Sequence changes in a minibinder designed against PilH

The target was the twitching motility protein PilH, from Pseudomonadota: MKRFFRKPNQPAQDASSDSAADSATVLVVDDSPTETRILTHTLTKAGYRVETATNGEEAIEAVRQSRPDLILMDVIMPVLNGYQATRQLRRDPQTADIPIIMVTTKDMQTDRAWGMRQGANDYLVKPVDRQLLLERIRDLLGD

The starting design was a minibinder of 68 residues: PTALEEFLEEFRPLYILHNKEIEAKKKAAEAEEDEEKKAAMEANIAAMKASFVQYLLDGTQDAEEQDQ

Structure prediction before any mutation:
């Protein structure tokens, strides 16, 4: 039985800003069911809606059916990898502006540079600290 | 129930899934003949283990702070 998660306590602020943050949708793209459930748990507890895809082709289809506010994109995946999926999303004007964070085991500076060249807005190496992940998501969403 | 008990109920099925997933990926890596692709698969396995350990540490710490 899962405990209902409230957003982290924040100083009293304009209520309209808090409501907008509660409605954001994050698409998690990862071929690992375990990683997906861990990320979903973290994001849901922080107040995000979560959608999932297991490869780059599913990710592109999911984005076109329901435009997320941000994408967490793994690089190493079957069928269509994260670099290829990011490039395709950037080439489509309807999806080109969606923030993408790559979250991956590829940890060389050249891997990061290639990800950013494909159009990623940020690049995080696994395992990712959950506070850092949430902070980077907030930064890209303008919170 | 305590926050720790609630976390452990969520953790238990995920631990089973994690072990099953690790074993499947190890078998796939053993069958891979391309050394570069095999190394990438092994790096993914290591990252999955590290992520799971961190998930356990985070969840128990959060639960202990709430139950104090």
């Amino acid at each position: 039985m899962k405990r209902f998660f409230r957003k982290p306590n924040q100083p009293a602020q304009d209520a309209s800003s808090d409501s907008a943050a509660d409605s954001a949708t994050v698409l998690v793209v990862d071929d690992s069911p375990t990683e997906t459930r861990i990320l979903t748990h973290t994001l849901t507890k922080a107040g995000y809606r979560v959608e999932t895809a297991t490869n780059g082709e599913e990710a592109i289809e999911a984005v076109r059916q329901s435009r997320p506010d941000l994408i967490l994109m793994d690089v190493i995946m079957p069928v269509l990898n994260g670099y290829q999926a990011t490039r395709q999303l950037r080439r489509d004007p309807q999806t080109a502006d969606i923030p993408i964070i790559m979250v991956t085991t590829k940890d060389m500076q050249t891997d990061r540079a290639w990800g950013m060249r494909q159009g990623a807005n940020d690049y995080l190496v696994k395992p990712v600290d959950r506070q850092l992940l949430l902070e980077r998501i907030r930064d890209l969403l303008g919170d | 129930p305590t926050a720790l008990e609630e976390f452990l109920e969520e953790f238990r099925p995920l631990y089973i899934l994690h072990n099953k997933e690790i074993e499947a990926k190890k078998k796939a890596a053993e069958a891979e003949e391309d050394e570069e692709k095999k190394a990438a698969m092994e790096a993914n396995i290591a990252a999955m283990k590290a992520s799971f350990v961190q998930y356990l540490l985070d969840g128990t710490q959060d639960a202990e702070e709430q139950d104090q």

The site on PilH centered on a helix carrying P33, T34, E35, R37, I38, H41 and K45. Around it lay the loop residues S32, T105 and K126 to D129, along with R130 on another helix. The binder's first helix lay against the target's S32, P33, T34 and R37, while its second ran past E35, I38, H41, P127 and R130.

All structures and outcomes here were computed rather than measured, with each change judged from a model of the complex. Each mutant was made from, and compared with, the best design so far, called the template.

Mutant 1. The swap was S to D at position 51, in the binder's second helix, where the serine had a hydrogen bond to the target's E35. Predicted binding was far weaker, and the template was kept. The mutant could not be placed on the target with confidence, so there were no new contacts to read. The likely trouble was that a hydroxyl able to donate a hydrogen bond had given way to a negative charge, right beside another negative charge.

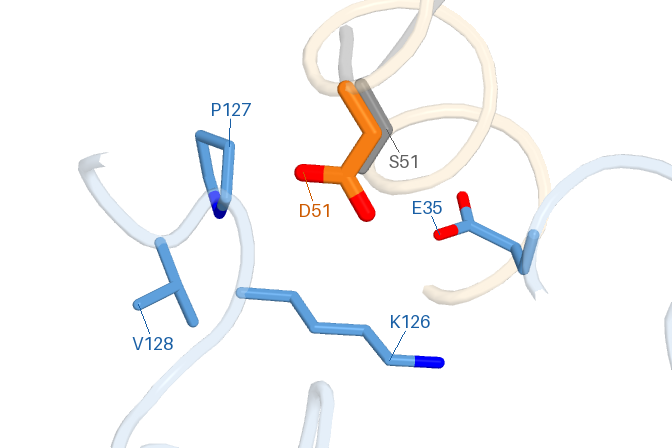
S to D at position 51 is shown near the target's E35, K126, P127 and V128, with the old side chain in gray, the new one in orange and target residues in blue. Dashes in these pictures mark polar contacts in a single prediction; the text follows the consensus of the predictions, so the two can differ.

Mutant 2. This mutant changed M to L at position 48, in the second helix, where the methionine only grazed the target's S32 and E35. The calculation strongly favored it, and it became the template. L48 packed against the target's T34, while the binder's F52 lost its packing on that residue. Leucine is branched and less flexible than methionine, and it probably made a snugger nonpolar fit against the threonine.

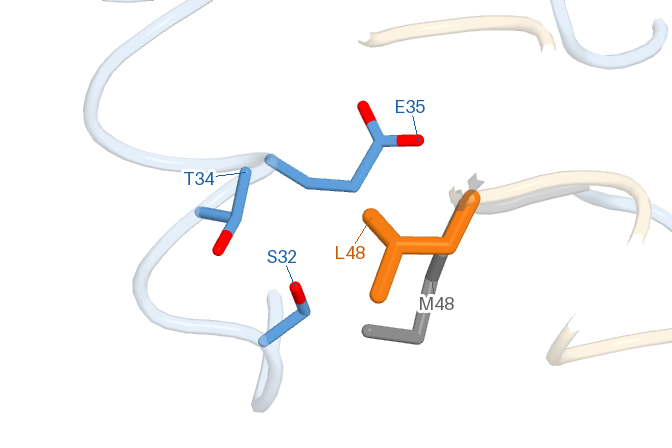
M to L at position 48 is shown with the target's S32, T34 and E35.

Mutant 3. One helical turn along came F to L at position 52, whose ring now made only slight contact with the target's T34 and I38. The swap was predicted to improve binding and was carried forward. L52 brushed the same residues just as lightly, so the contacts did not explain the gain. A smaller side chain may simply have sat more comfortably beside L48.

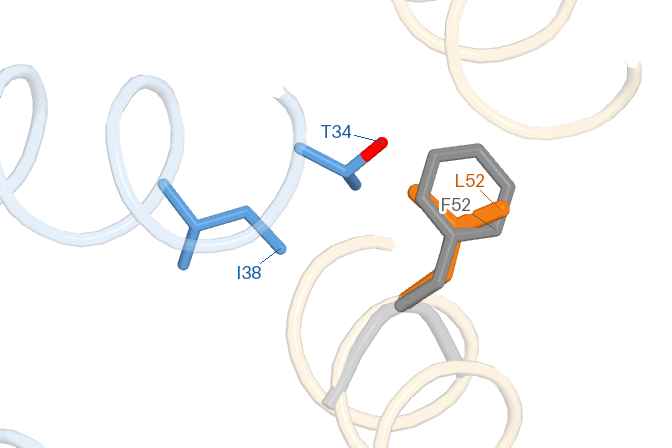
F to L at position 52 is shown with the target's T34 and I38, the old binder laid onto the new pose.

Mutant 4. The swap was E to K at position 33, in the loop between the binder's helices, where the glutamate had no steady contact with the target. It was predicted to be harmless but no real help, and the template stayed. The lysine found no partner either, which probably explained why reversing the charge mattered so little.

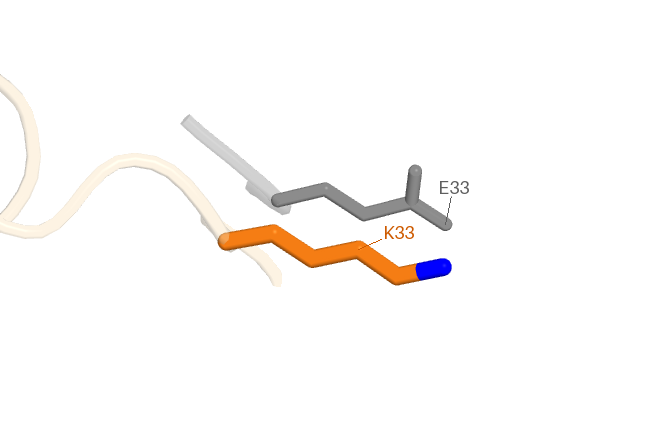
E to K at position 33 is shown, with no target residue close enough to draw.

Mutant 5. Two swaps came together, E to R at position 21 and D to E at position 62. In the first helix, E21 had hydrogen bonds to the target's S32 and T34, including the T34 backbone, and packed on S32 and P33. In the second, D62 formed a salt bridge with the target's R130. The pair was expected to reduce affinity sharply and was dropped. No reliable model of the complex emerged. Arginine was the likelier culprit, since its long, positive side chain cannot accept hydrogen bonds as a carboxylate does, but the two swaps were not separated.

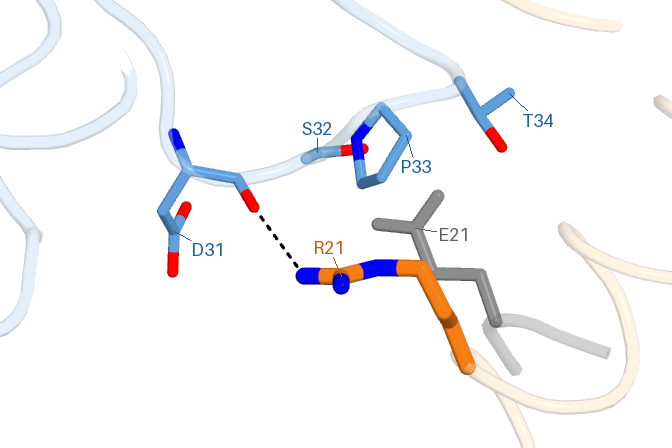
E to R at position 21 is shown with the target's D31, S32, P33 and T34.

Mutant 6. Here the change was E to D at position 21, shortening the side chain that was hydrogen bonded to the target's S32 and T34. Predicted binding was about the same, so the template kept its glutamate. D21 preserved those bonds, including the one to the backbone, and packed on S32, P33 and T34; the binder's K25 also settled against S32. The carboxylate seemed to matter more than the length of the chain carrying it.

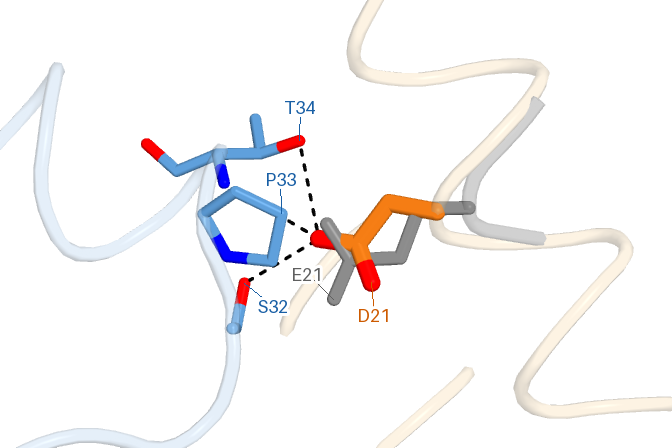
E to D at position 21 is shown with the target's S32, P33 and T34.

Mutant 7. This mutant combined A to K at position 3 with L to N at position 48. A3, early in the first helix, had no lasting target contact, whereas L48 packed on the target's T34 and E35. The calculation disfavored the pair, and the template stood. K3 stayed clear of the target, and N48 only skimmed S32 and E35, much as methionine had. Lost nonpolar packing was the plausible cause, although a contribution from K3 could not be excluded.

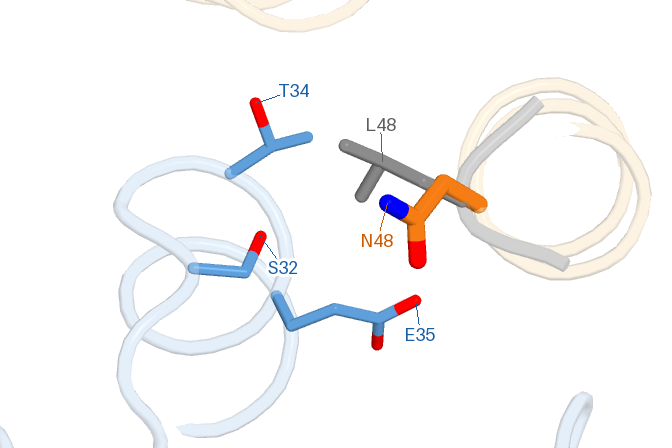
L to N at position 48 is shown with the target's S32, T34 and E35.

Mutant 8. The swaps were E to L at position 21, the hydrogen-bonding partner of the target's S32 and T34, and D to T at position 67, which had no steady target contact at the end of the second helix. Together they were predicted to impair binding severely, and neither was kept. L21 still packed on S32 and P33 but made no hydrogen bonds, and T67 remained off the interface. The binder's L17 gained contact with T34, but H18 and L48 lost theirs, and D58 lost its salt bridge to R130. This suggested that the carboxylate at 21 helped hold the whole binder in position, though the swap was not tested alone.

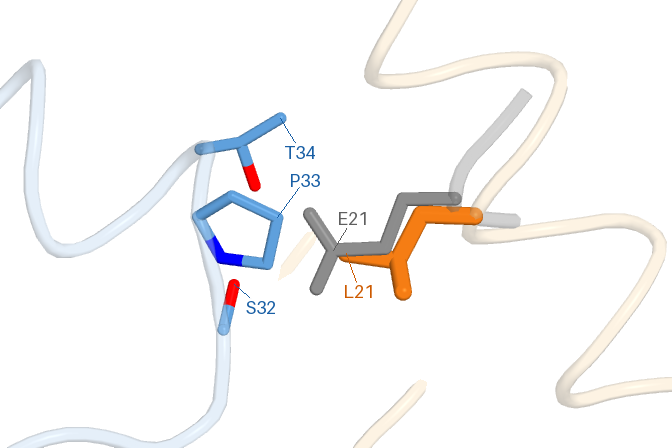
E to L at position 21 is shown with the target's S32, P33 and T34.

Mutant 9. The swap was S to T at position 51, the hydrogen-bond donor to the target's E35. The calculation was essentially indifferent, and the template was unchanged. T51 kept the bond and also packed on E35, while the binder's L14 picked up contact with the target's I38. Set beside the aspartate, this pointed to a neutral hydroxyl as the useful feature, with an extra methyl group merely tolerated.

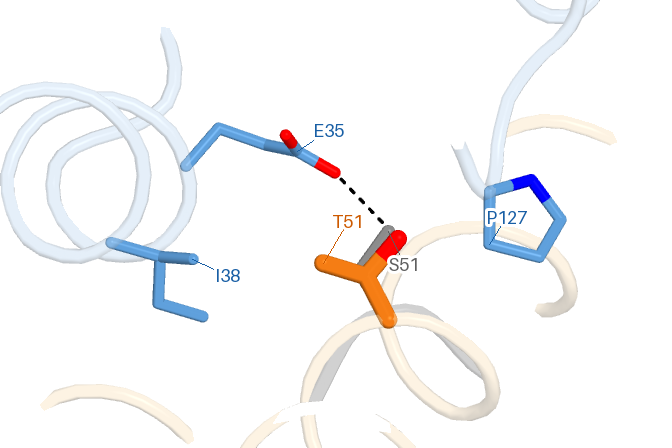
S to T at position 51 is shown with the target's E35, I38 and P127.

Mutant 10. This mutant changed P to Y at position 1, the binder's N terminus, and E to W at position 6, in the first helix. Neither old residue touched the target consistently. The combination was predicted to be very harmful and was discarded. The new aromatic rings made no steady target contact either, and the only change noted was the binder's L14 packing on the target's I38. The contacts left this result unexplained; an effect on the binder's own structure was one possibility.

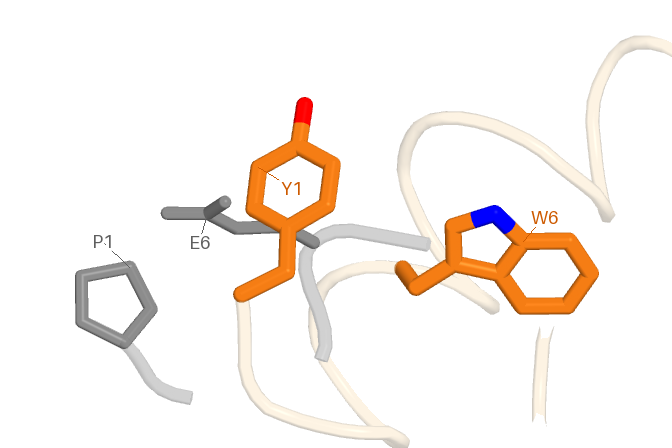
P to Y at position 1 and E to W at position 6 are shown with the old binder laid onto the new pose and no target residue near enough to draw.

Mutant 11. The swap was Y to S at position 55, where the ring packed from the second helix onto the target's I38 and H41. Predicted binding was much weaker, and the template was retained. S55 touched the target's F5 and I38 but no longer H41, and the binder's A47 gained contact with the target's K126. Serine was presumably too small and polar to replace the broad surface that tyrosine laid across the target helix.

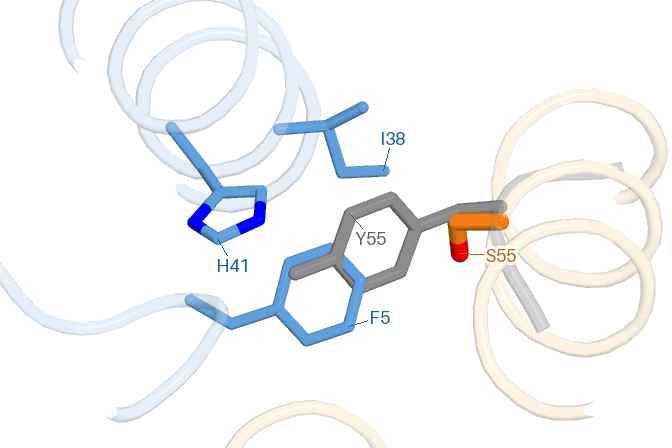
Y to S at position 55 is shown with the target's F5, I38 and H41.

Mutant 12. Two swaps were made in the second helix, E to K at position 36 and Q to M at position 54, where neither old residue had a steady target contact. The pair was expected to enhance affinity, and both entered the template. K36 remained away from the target, but M54 packed on the target's P127. A flexible nonpolar side chain suits a proline ring, so methionine was the likelier source of the gain, although no mutant isolated it.

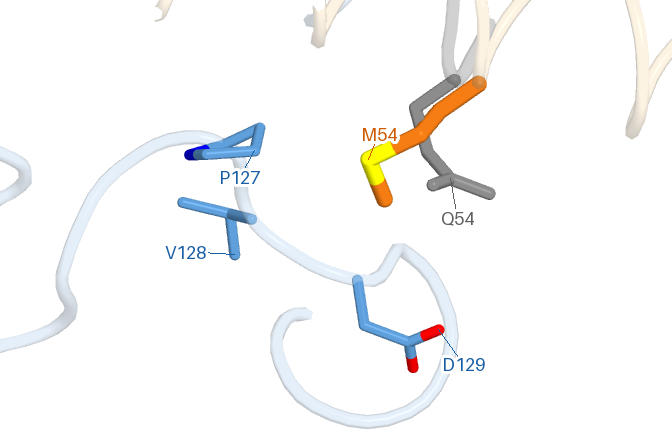
Q to M at position 54 is shown with the target's P127, V128 and D129.

Mutant 13. The loop swap E to K at position 33 was made on the updated template, where the glutamate still had no steady target partner. Predicted binding hardly moved, and the swap was not adopted. K33 again stayed off the interface, consistent with a position where charge had little bearing on the target.

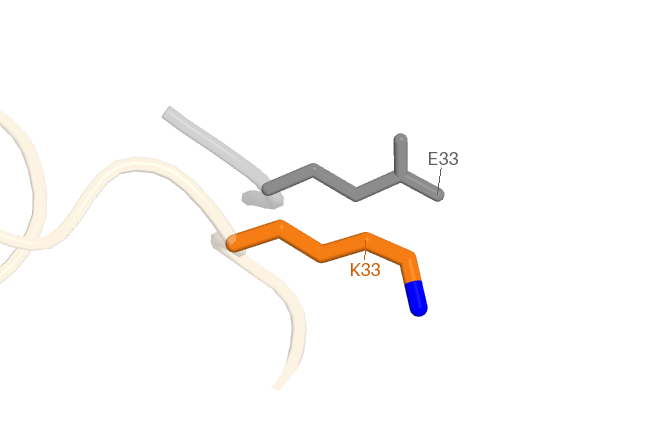
E to K at position 33 is shown, with no target residue within drawing range.

Mutant 14. This mutant carried only E to H at position 21, replacing the carboxylate bonded to the target's S32 and T34. It was strongly disfavored by the calculation, and the template stayed. H21 packed on P33 but made none of the hydrogen bonds. Hydroxyls and a backbone amide near the start of a helix suit a negatively charged acceptor, and histidine apparently could not fill that role. As a single swap, this was the cleanest evidence that the position needed an acid.

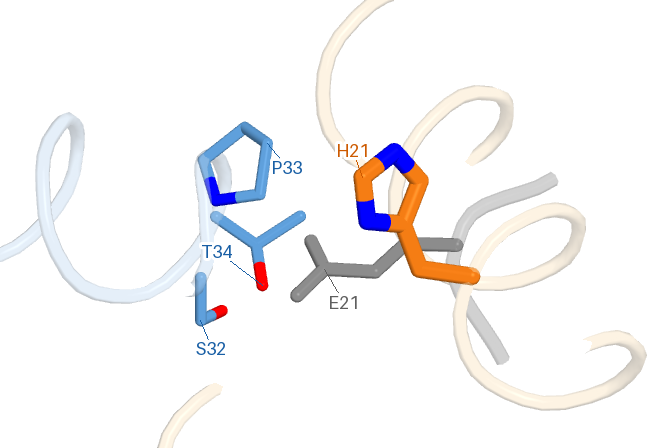
E to H at position 21 is shown with the target's S32, P33 and T34.

Mutant 15. The swap was D to T at position 58, in the second helix, where the aspartate packed on the target's R130 and formed a salt bridge with it. The change was predicted to impair binding and was set aside. T58 made only glancing contact with R130. The likely cost was the lost charge pair, which a neutral hydroxyl could not replace.

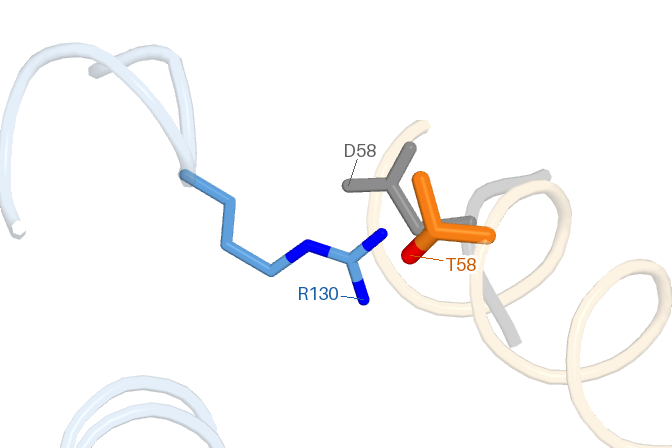
D to T at position 58 is shown with the target's R130.

Mutant 16. The swap was A to W at position 50, where the alanine packed from the second helix onto the target's P127. It was predicted to be neither helpful nor harmful, and the template was kept. W50 packed on the same proline and found no other partner. There was apparently room for a large ring, but little for it to gain.

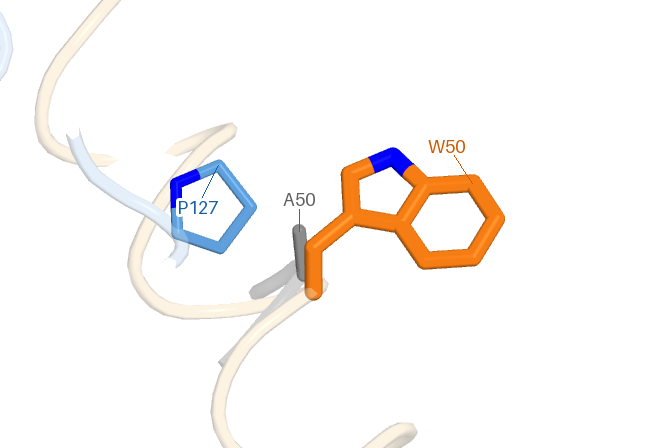
A to W at position 50 is shown with the target's P127.

The best design was mutant 12, which differed from the start by M to L at position 48, F to L at position 52, E to K at position 36 and Q to M at position 54. Its predicted binding was far stronger than that of the starting design, and its interface was modelled with confidence.

Its sequence was: PTALEEFLEEFRPLYILHNKEIEAKKKAAEAEEDEKKKAAMEANIAALKASLVMYLLDGTQDAEEQDQ

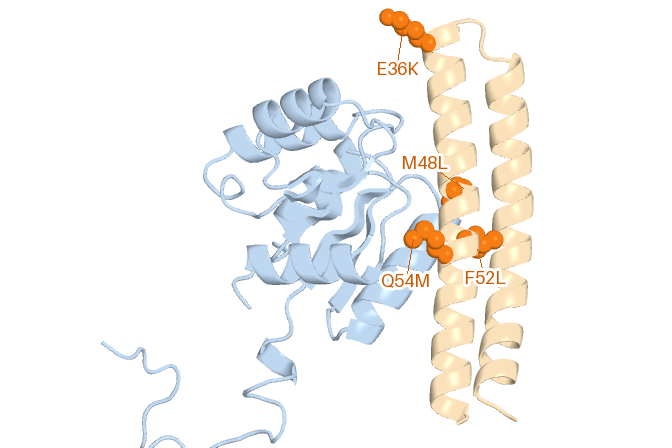
The whole final complex is shown with the target in pale blue, the binder in pale orange and the side chains that differ from the start as orange spheres.

Against this face of PilH, the predictions favored a few well-matched polar groups with nonpolar packing between them. Binder position 21 needed a carboxylate, E or D, for the target's S32 and T34. Position 51 suited a small hydroxyl, S or T, facing E35, and position 58 suited an aspartate facing R130. D62 also paired with R130 and K45 in the final model, but was never changed alone.

For packing, the predictions favored leucine at binder position 48 against the target's T34 and E35, leucine over phenylalanine at 52, tyrosine at 55 across I38 and H41, and probably methionine at 54 on P127. The binder's L14, L17 and H18 covered the target's P33, T34 and R37, though no alternatives were tried there. Extra bulk at 50 and a charge reversal at 33 brought no clear benefit.

The calculations argued against losing the acid at 21 or 58, placing an acid at 51, shrinking 55 to serine and, probably, making 48 polar. They also disfavored the paired aromatics at 1 and 6, so positions away from the interface could not be assumed safe to change.